# Designing an antibody against a Chromobacterium DUF7673 protein

The target is a DUF7673 domain-containing protein from Chromobacterium: MDNHLTKIHQISRFCATAQDKGHPALARLMTHAQRDSGQSQVVASFLLSLYNGSRFKFDLTNFRRLDLEVFTDCLSVLEMDWSPLQEVHTYFKNGGEVFEKLAEDWRIKDYSKETTR

The starting binder is an antibody Fv, a pair of heavy-chain and light-chain variable domains: VH: QVQLQQSGPRLVRPSQTLSLTCAISGDSVSNTKAAWSWIRQSPSRGLEWLGRTSYQVKWLNDYAVSVKSRITVNPDTSRNQFTLQLNSVTPEDTALYYCARSPNEPGPPPRGYFDYWGQGTLVTVSS VL: QSALTQPASVSGSPGQSITISCTGTSSDVRPYLDINWYQQHPDKAPKVLLYESTKRASGVSSRFSGSKSGNTASLTISGLQAEDQADYHCSSAITIDNLVFGGGTKLTVL

A model of the two together, with the target as the first chain:
Amino acid sequence: MDNHLTKIHQISRFCATAQDKGHPALARLMTHAQRDSGQSQVVASFLLSLYNGSRFKFDLTNFRRLDLEVFTDCLSVLEMDWSPLQEVHTYFKNGGEVFEKLAEDWRIKDYSKETTR
Amino acid sequence: QVQLQQSGPRLVRPSQTLSLTCAISGDSVSNTKAAWSWIRQSPSRGLEWLGRTSYQVKWLNDYAVSVKSRITVNPDTSRNQFTLQLNSVTPEDTALYYCARSPNEPGPPPRGYFDYWGQGTLVTVSS
Amino acid sequence: QSALTQPASVSGSPGQSITISCTGTSSDVRPYLDINWYQQHPDKAPKVLLYESTKRASGVSSRFSGSKSGNTASLTISGLQAEDQADYHCSSAITIDNLVFGGGTKLTVL
């Protein structure tokens, strides 16, 4: 009984903390992803994989290319998205359009568009 | 064999723009497996990476924080070359400037070694 | 100063072995990063000797070898020869847009 309640409180505190850190981190990452740098390419791929992981894949070893602060923001967003309050794109006005344009701008491979004939 | 041939003026006035060109033979500036950098060398700061242009699905530009506000590196596919422009120069920009090629292949860790270098151009910034 | 620290100079006699160190000394330098090594003769461009800490570039003598432990990489030159007298630079790509060089080491062959 007490162990079960303790775990529920631990999860609740984790999710609240993750939300507080992850929301600002997500905003910073989206701004970064709209630049034309090599790190921006990695950030865009990461965000798209959270938006739709069956369509957009992310190579985890590309995290090694990022500045520490950018990598830490990615971790904060991952913590928030573990048990999400809402989908990552819904934090942005017209977020679906924003993320689809991001995929187009970076020409990220969309695995839903491969046909098997 | 890859060769890099530099050209450009050797004297630039303070506040003006430093411009250098690097002509490529034996490779293409649009080769997706390569990246094209400018590096400078001075007695006080040693070797210093300034910036890079590379082609993936589009042209990417990566610049060192120290010069990011003043630098542009431009590819020219028709002439198979790339250029450095450094704005608002001061005497502290006096250095020996090199262009260089590095591998640009996907995967970790980031590729940051330079396998081919230009001959170097000593640029003096003075009144 | 430089995020990578090298000794300013080293010296050795022909036939001996010498080692040049390269140590990450900045908060921006991650541990265990791969280090590249360059040889630079006077009035010449640098020439890559080693990349990924230990791999020799094409045409580089097996007398040149590299190792890495923690934040320190080492270039070892065995069978020292007169033409090895040059400046030696280490470098690392901290991130895609944060590439750093050590301050350089002047090797004198006595």
């Amino acid at each position: 009984m007490d162990n079960h309640l303790t775990k529920i409180h631990q999860i609740s505190r984790f999710c609240a903390t993750a939300q507080d850190k992850g929301h600002p981190a997500l905003a910073r990452l989206m701004t970064h992803a709209q630049r034309d740098s090599g790190q921006s390419q990695v950030v865009a791929s990461f965000l798209l994989s959270l938006y739709n992981g069956s369509r957009f894949k992310f190579d985890l070893t590309n995290f090694r290319r990022l500045d520490l602060e950018v990598f830490t923001d990615c971790l904060s967003v991952l913590e928030m998205d573990w048990s999400p309050l809402q989908e990552v794109h819904t934090y942005f006005k017209n977020g679906g359009e924003v993320f689809e344009k991001l995929a187009e701008d970076w020409r990220i491979k969309d695995y839903s568009k491969e046909t098997t004939r | 064999q890859v060769q890099l041939q530099q050209s450009g003026p050797r004297l630039v006035r303070p506040s003006q723009t430093l411009s250098l060109t690097c002509a490529i033979s034996g490779d293409s500036v649009s080769n997706t497996k390569a990246a094209w950098s400018w590096i400078r060398q001075s007695p006080s700061r040693g070797l210093e990476w300034l910036g890079r242009t590379s082609y993936q699905v589009k042209w990417l530009n990566d610049y060192a924080v120290s010069v990011k506000s003043r630098i542009t590196v431009n590819p020219d596919t028709s002439r198979n070359q790339f250029t450095l422009q450094l704005n608002s120069v001061t005497p502290e920009d006096t250095a020996l400037y090199y262009c260089a090629r590095s591998p640009n292949e996907p995967g970790p860790p980031p590729r940051g070694y330079f396998d081919y270098w230009g001959q170097g151009t000593l640029v003096t910034v003075s009144s | 100063q430089s995020a990578l620290t090298q000794p300013a100079s080293v010296s050795g006699s022909p036939g001996q072995s010498i080692t040049i160190s390269c140590t990450g000394t900045s908060s921006d330098v991650r541990p265990y990063l791969d280090i590249n090594w360059y040889q630079q003769h006077p009035d010449k461009a640098p020439k890559v000797l080693l990349y990924e800490s230990t791999k020799r570039a094409s045409g580089v003598s097996s007398r040149f070898s590299g190792s890495k432990s923690g934040n320190t990489a080492s270039l070892t030159i065995s069978g020292l020869q007169a033409e090895d007298q040059a400046d030696y630079h280490c470098s690392s790509a901290i991130t895609i847009d944060n590439l750093v060089f050590g301050g350089g080491t002047k090797l004198t062959v006595l």

The site draws mainly on three stretches of the target. Arg35, Asp36 and Ser37 lie in a loop leading into a helix at Gly38 and Gln39. Helical Arg64 and Arg65 give way to a loop with Leu66 and Asp67, putting opposite charges close together. Further along, Trp106 offers an aromatic surface beside Arg107.

At the start, the heavy-chain loop CDR-H2 meets target Asp36, Trp106 and Arg107, while CDR-H3 reaches Arg65. The light-chain loop CDR-L3 spans the first two stretches. Residues are numbered sequentially along each chain, not by an antibody scheme. Nothing here is measured in a lab: both the structures and the outcomes are computed predictions.

Step 1. Q: What does light-chain D97S do? A: Predicted binding is improved. In CDR-L3, Asp97 hydrogen-bonds to target Gln39 but sits near another negative charge, target Asp67. Serine keeps the hydrogen bond without the charge, so relief of repulsion is the likely benefit. Elsewhere, heavy-chain Lys58 and Leu60 settle against target Asp36 and Ser37, respectively. This variant becomes the running best.

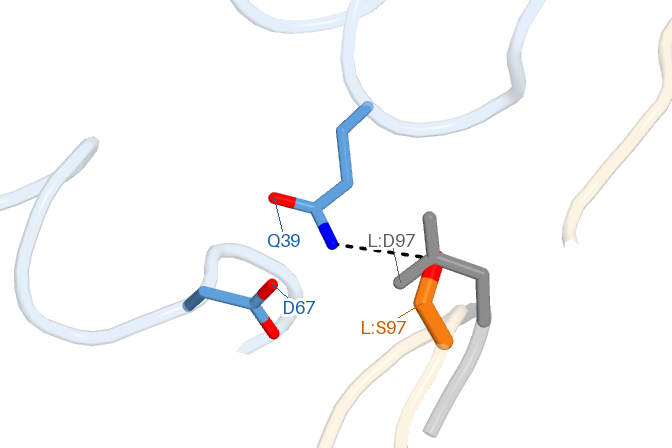
Light-chain D97S near target Gln39 and Asp67, with the old side chain in gray, the new one in orange and target residues in blue. These views use one predicted model apiece and draw its polar contacts as dashes; the discussion ignores those that don't recur across predictions.

Step 2. Q: How does heavy-chain P108L fare with light-chain Y32D+T95E? A: It scores far below the running best and is dropped. Before the change, heavy-chain Pro108 in CDR-H3 rests against target Thr61, and light-chain Tyr32 in CDR-L1 grazes Arg64. Light-chain Thr95 lies against target Leu66 and Asp67, hydrogen-bonding to the latter. The variant cannot be placed reliably, so its contacts are unknown. A glutamate beside Asp67 could bring back repulsion, but any of the substitutions may contribute.

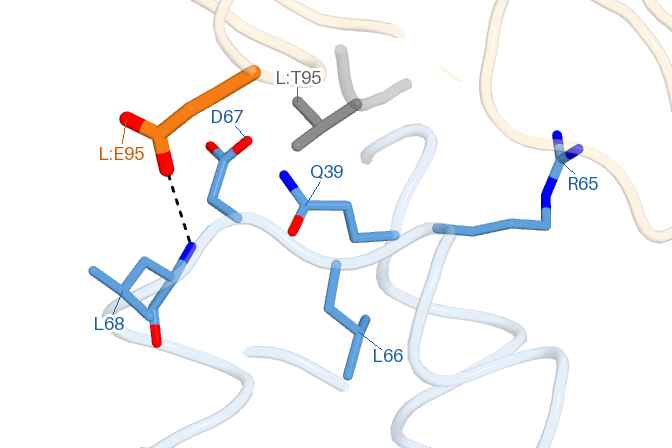
Light-chain T95E with target Gln39, Arg65, Leu66 and Asp67.

Step 3. Q: What about heavy-chain K58D+N61M with light-chain Y32I? A: Predicted affinity falls sharply, and the running best stands. In CDR-H2, Lys58 forms a salt bridge with target Asp36 and leans on Trp106, while heavy-chain Asn61 hydrogen-bonds to Asp36 backbone to backbone. Light-chain Tyr32 is only at the fringe. No dependable arrangement emerges for the variant. Turning an attractive charge pair into a repulsive one is a plausible cause, though K58D is not tested alone.

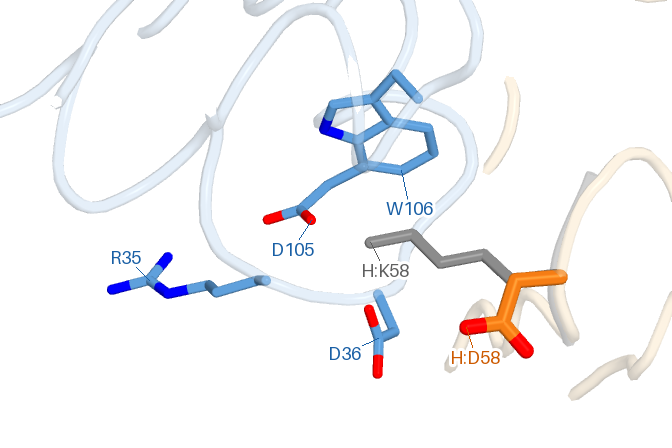
Heavy-chain K58D, overlaid on the earlier design's pose, with target Arg35, Asp36, Asp105 and Trp106.

Step 4. Q: What follows from heavy-chain P103Y+R111E with light-chain T95S? A: The variant comes out ahead in the prediction. In CDR-H3, Arg111 has no steady partner on the target, whereas Glu111 forms a salt bridge with target Arg65. Heavy-chain position 103 makes no lasting contact as either residue. Light-chain Ser95 retains threonine's hydroxyl, its hydrogen bond to target Asp67 and its packing against Leu66 and Asp67. The new charge pair is the most visible explanation, but its share is not isolated. All three substitutions carry forward.

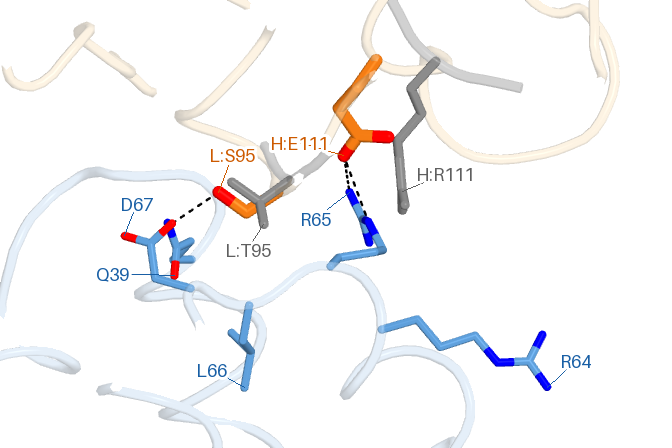
Light-chain T95S and heavy-chain R111E with target Arg64, Arg65, Leu66 and Asp67.

Step 5. Q: What happens with heavy-chain E111R and light-chain I94L+S97D? A: This design is predicted to bind much more weakly and is set aside. It removes the glutamate that pairs with target Arg65 and puts an acid back in place of the serine that bonds to Gln39. Light-chain Ile94 only brushes target Arg64 beforehand. The new geometry is too uncertain to read, so a poorer match of charges remains an inference.

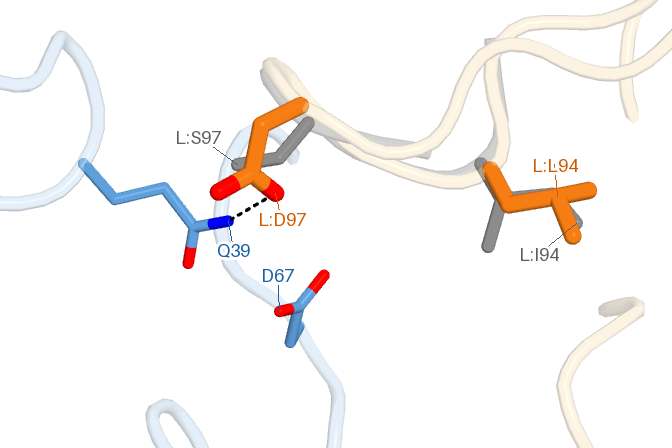
Light-chain I94L+S97D with target Gln39 and Asp67.

Step 6. Q: How does light-chain S97D+N98R compare? A: Predicted binding is reduced. Asp97 still hydrogen-bonds to target Gln39, but again lies near the negative Asp67. Light-chain Arg98, like the asparagine it replaces, hardly reaches Asp67, so its positive charge may offer little compensation. The salt bridge from heavy-chain Glu111 to target Arg65 also disappears, as does the contact of heavy-chain Leu60 with Ser37. Neither substitution is kept.

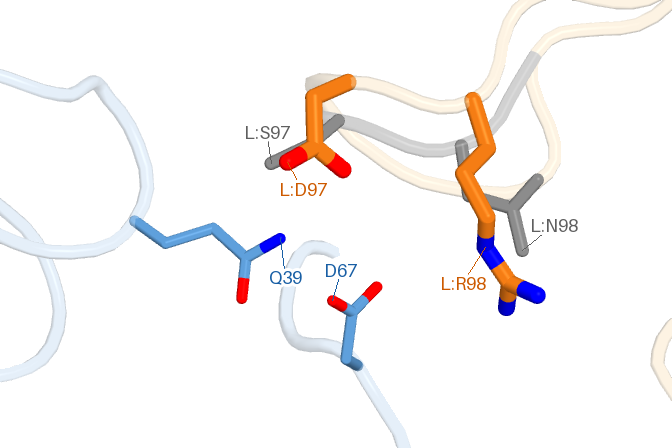
Light-chain S97D+N98R with target Gln39 and Asp67.

Step 7. Q: What is the effect of heavy-chain K58W with light-chain S95Q? A: The pair comes out far behind in the prediction and is discarded. Tryptophan cannot reproduce lysine's salt bridge to target Asp36, and glutamine is considerably longer than the serine nestled against target Leu66 and Asp67. Lost charge and added bulk could both matter, but there is no trustworthy model of this complex to show how.

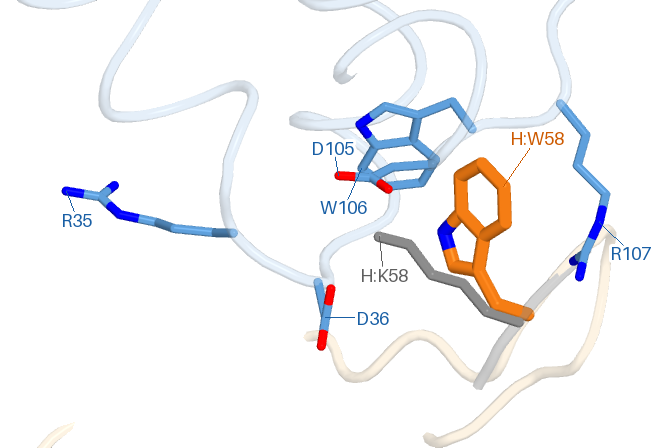
Heavy-chain K58W, overlaid on the earlier design's pose, with target Arg35, Asp36, Trp106 and Arg107.

Step 8. Q: What does light-chain I96A change? A: Predicted affinity falls. Ile96 presses against target Gly38, Gln39 and Arg65, and its backbone hydrogen-bonds to that of Arg65. Alanine preserves the backbone bond but loses the packing. Because this substitution comes alone, it suggests that the larger hydrophobic side chain contributes by filling space between two stretches of the target. Ile96 stays.

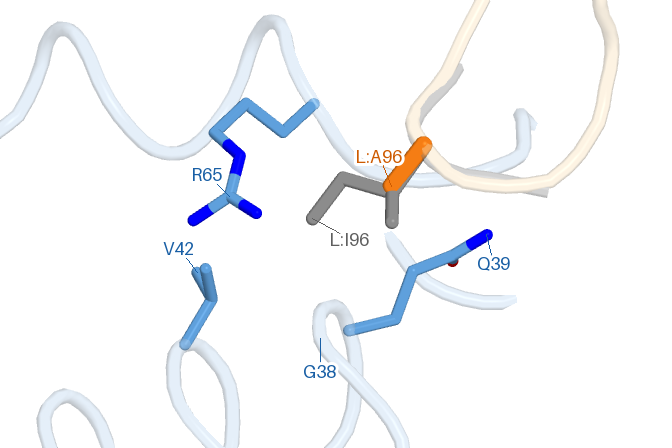
Light-chain I96A with target Gly38, Gln39, Val42 and Arg65.

Step 9. Q: And light-chain S95N? A: It scores below the running best, so serine remains. Asparagine still hydrogen-bonds to target Asp67, but its packing shifts from Leu66 and Asp67 to Arg65 and Leu66. A compact hydroxyl side chain may fit better than an amide, although such similar contacts do not fully explain the loss.

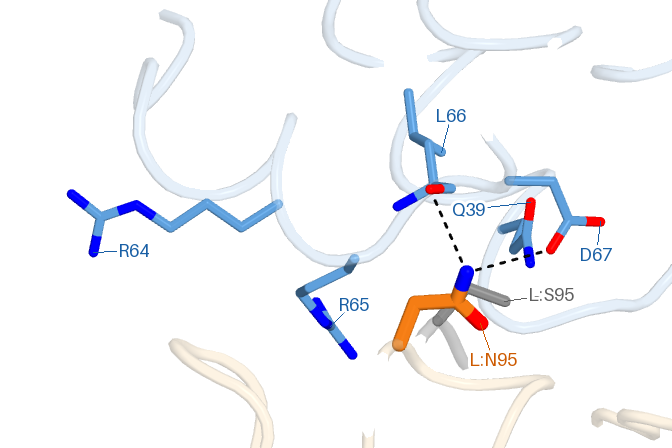
Light-chain S95N with target Arg64, Arg65, Leu66 and Asp67.

Step 10. Q: What happens with heavy-chain S54Y? A: This design is predicted to bind more tightly. Ser54 in CDR-H2 has no consistent contact with the target, while Tyr54 hydrogen-bonds to the backbone of target Gly38. Both residues carry a hydroxyl, but tyrosine's ring holds it much farther out, apparently enough to span the gap. Glycine's lack of a side chain may ease the approach. Tyr54 joins the running best.

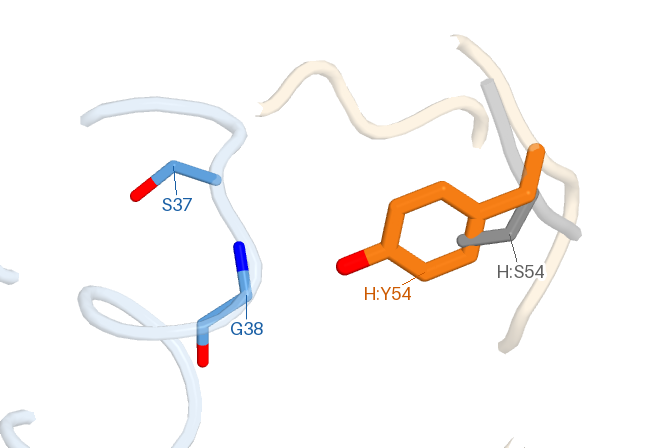
Heavy-chain S54Y with target Ser37 and Gly38.

Step 11. Q: How does heavy-chain L60A+E111Y fare? A: Predicted binding is greatly reduced, and the running best holds. Leu60 in CDR-H2 lies across target Asp36, Ser37 and Trp106, a surface alanine is probably too small to cover. Tyrosine lacks the charge that Glu111 offers target Arg65. The variant's placement is unresolved, and the two likely losses cannot be separated.

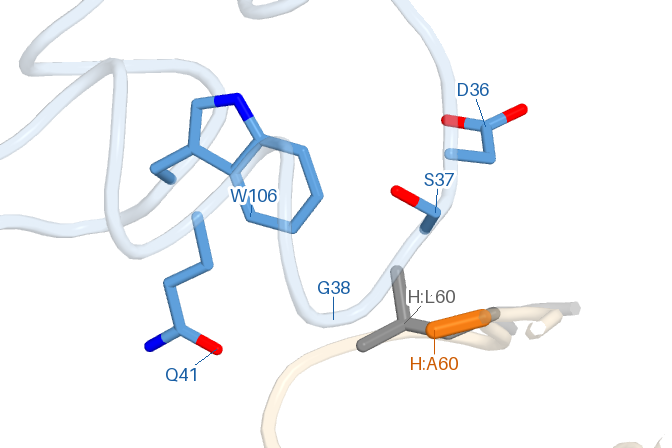
Heavy-chain L60A with target Asp36, Ser37, Gly38 and Trp106.

Step 12. Q: What comes of heavy-chain K58V+P108Y+E111Q? A: The combination scores far below the running best and is not kept. Neutral residues replace both Lys58, the partner of target Asp36, and Glu111, the partner of Arg65. A bulky ring also replaces Pro108, which by now only skims target Arg65. Losing the salt bridges is a reasonable explanation, though no reliable structure supports it and no substitution is isolated.

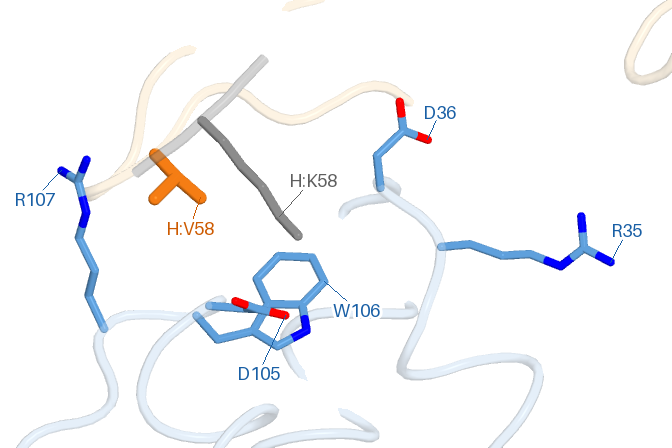
Heavy-chain K58V with target Arg35, Asp36, Trp106 and Arg107.

Step 13. Q: What about heavy-chain E111R with light-chain S97D? A: Predicted affinity falls steeply. Arg111 finds no steady contact where glutamate pairs with target Arg65. Asp97 keeps the hydrogen bond to target Gln39 and adds packing there, but once more sits near Asp67. These reversions also appear in step 5, and here they hurt without light-chain I94L, strengthening the case that charge matching matters. The running best is unchanged.

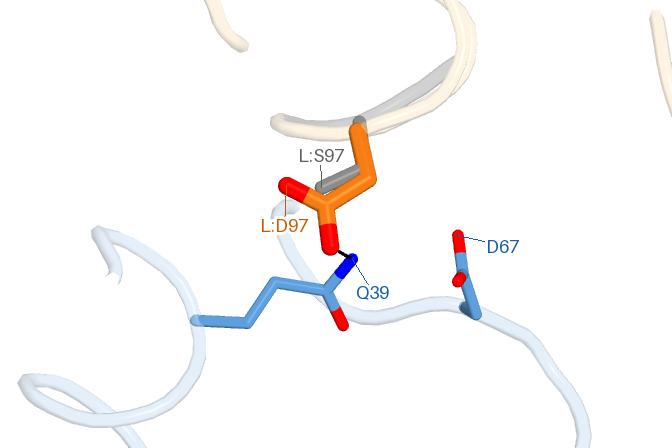
Light-chain S97D with target Gln39 and Asp67.

Step 14. Q: What does heavy-chain P108D+P109G do? A: It comes out ahead in the prediction, and both substitutions are kept. The contacts do not explain why. A glancing touch on target Arg65 passes from Pro108 to Gly109, Asp108 has no steady partner, and heavy-chain Leu60 loses its contact with target Ser37. Replacing rigid prolines might let CDR-H3 relax, or extra negative charge might suit the target's arginines, but both ideas are speculative.

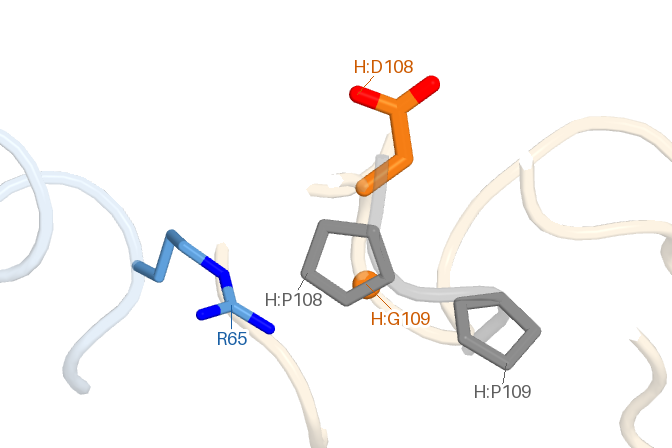
Heavy-chain P108D+P109G with target Arg65, the earlier binder overlaid on the variant's pose.

The design from step 14 is the best overall, scoring far above the start with a confidently predicted interface. It carries heavy-chain S54Y+P103Y+P108D+P109G+R111E and light-chain T95S+D97S.

Its sequence is: VH: QVQLQQSGPRLVRPSQTLSLTCAISGDSVSNTKAAWSWIRQSPSRGLEWLGRTYYQVKWLNDYAVSVKSRITVNPDTSRNQFTLQLNSVTPEDTALYYCARSYNEPGDGPEGYFDYWGQGTLVTVSS VL: QSALTQPASVSGSPGQSITISCTGTSSDVRPYLDINWYQQHPDKAPKVLLYESTKRASGVSSRFSGSKSGNTASLTISGLQAEDQADYHCSSAISISNLVFGGGTKLTVL

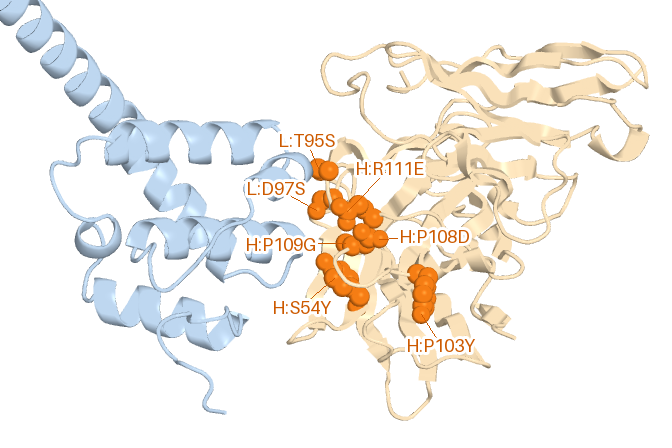
The whole final complex, with the target in pale blue, the binder in pale orange and side chains that differ from the start as orange spheres.

For this target, the predictions favor charges matched to their immediate neighbors: a positive heavy-chain Lys58 for target Asp36, a negative heavy-chain Glu111 for Arg65, and a neutral light-chain Ser97 that bonds to Gln39 beside Asp67. The evidence for the first two comes only from combined substitutions.

They also favor a long hydrogen-bonding side chain, heavy-chain Tyr54, reaching target Gly38, and a small hydroxyl one, light-chain Ser95, at Asp67. Hydrophobic bulk is preferred at light-chain Ile96 and, less certainly, at heavy-chain Leu60 against target Trp106. Heavy-chain Asn61 and Asp62 add hydrogen bonds to the target's backbone, while heavy-chain Asp108 and Gly109 are favored together for unclear reasons.

The predictions argue against acids near target Asp67, amide side chains at light-chain position 95, trimming the hydrophobic contacts, and giving up the salt bridges to target Asp36 and Arg65.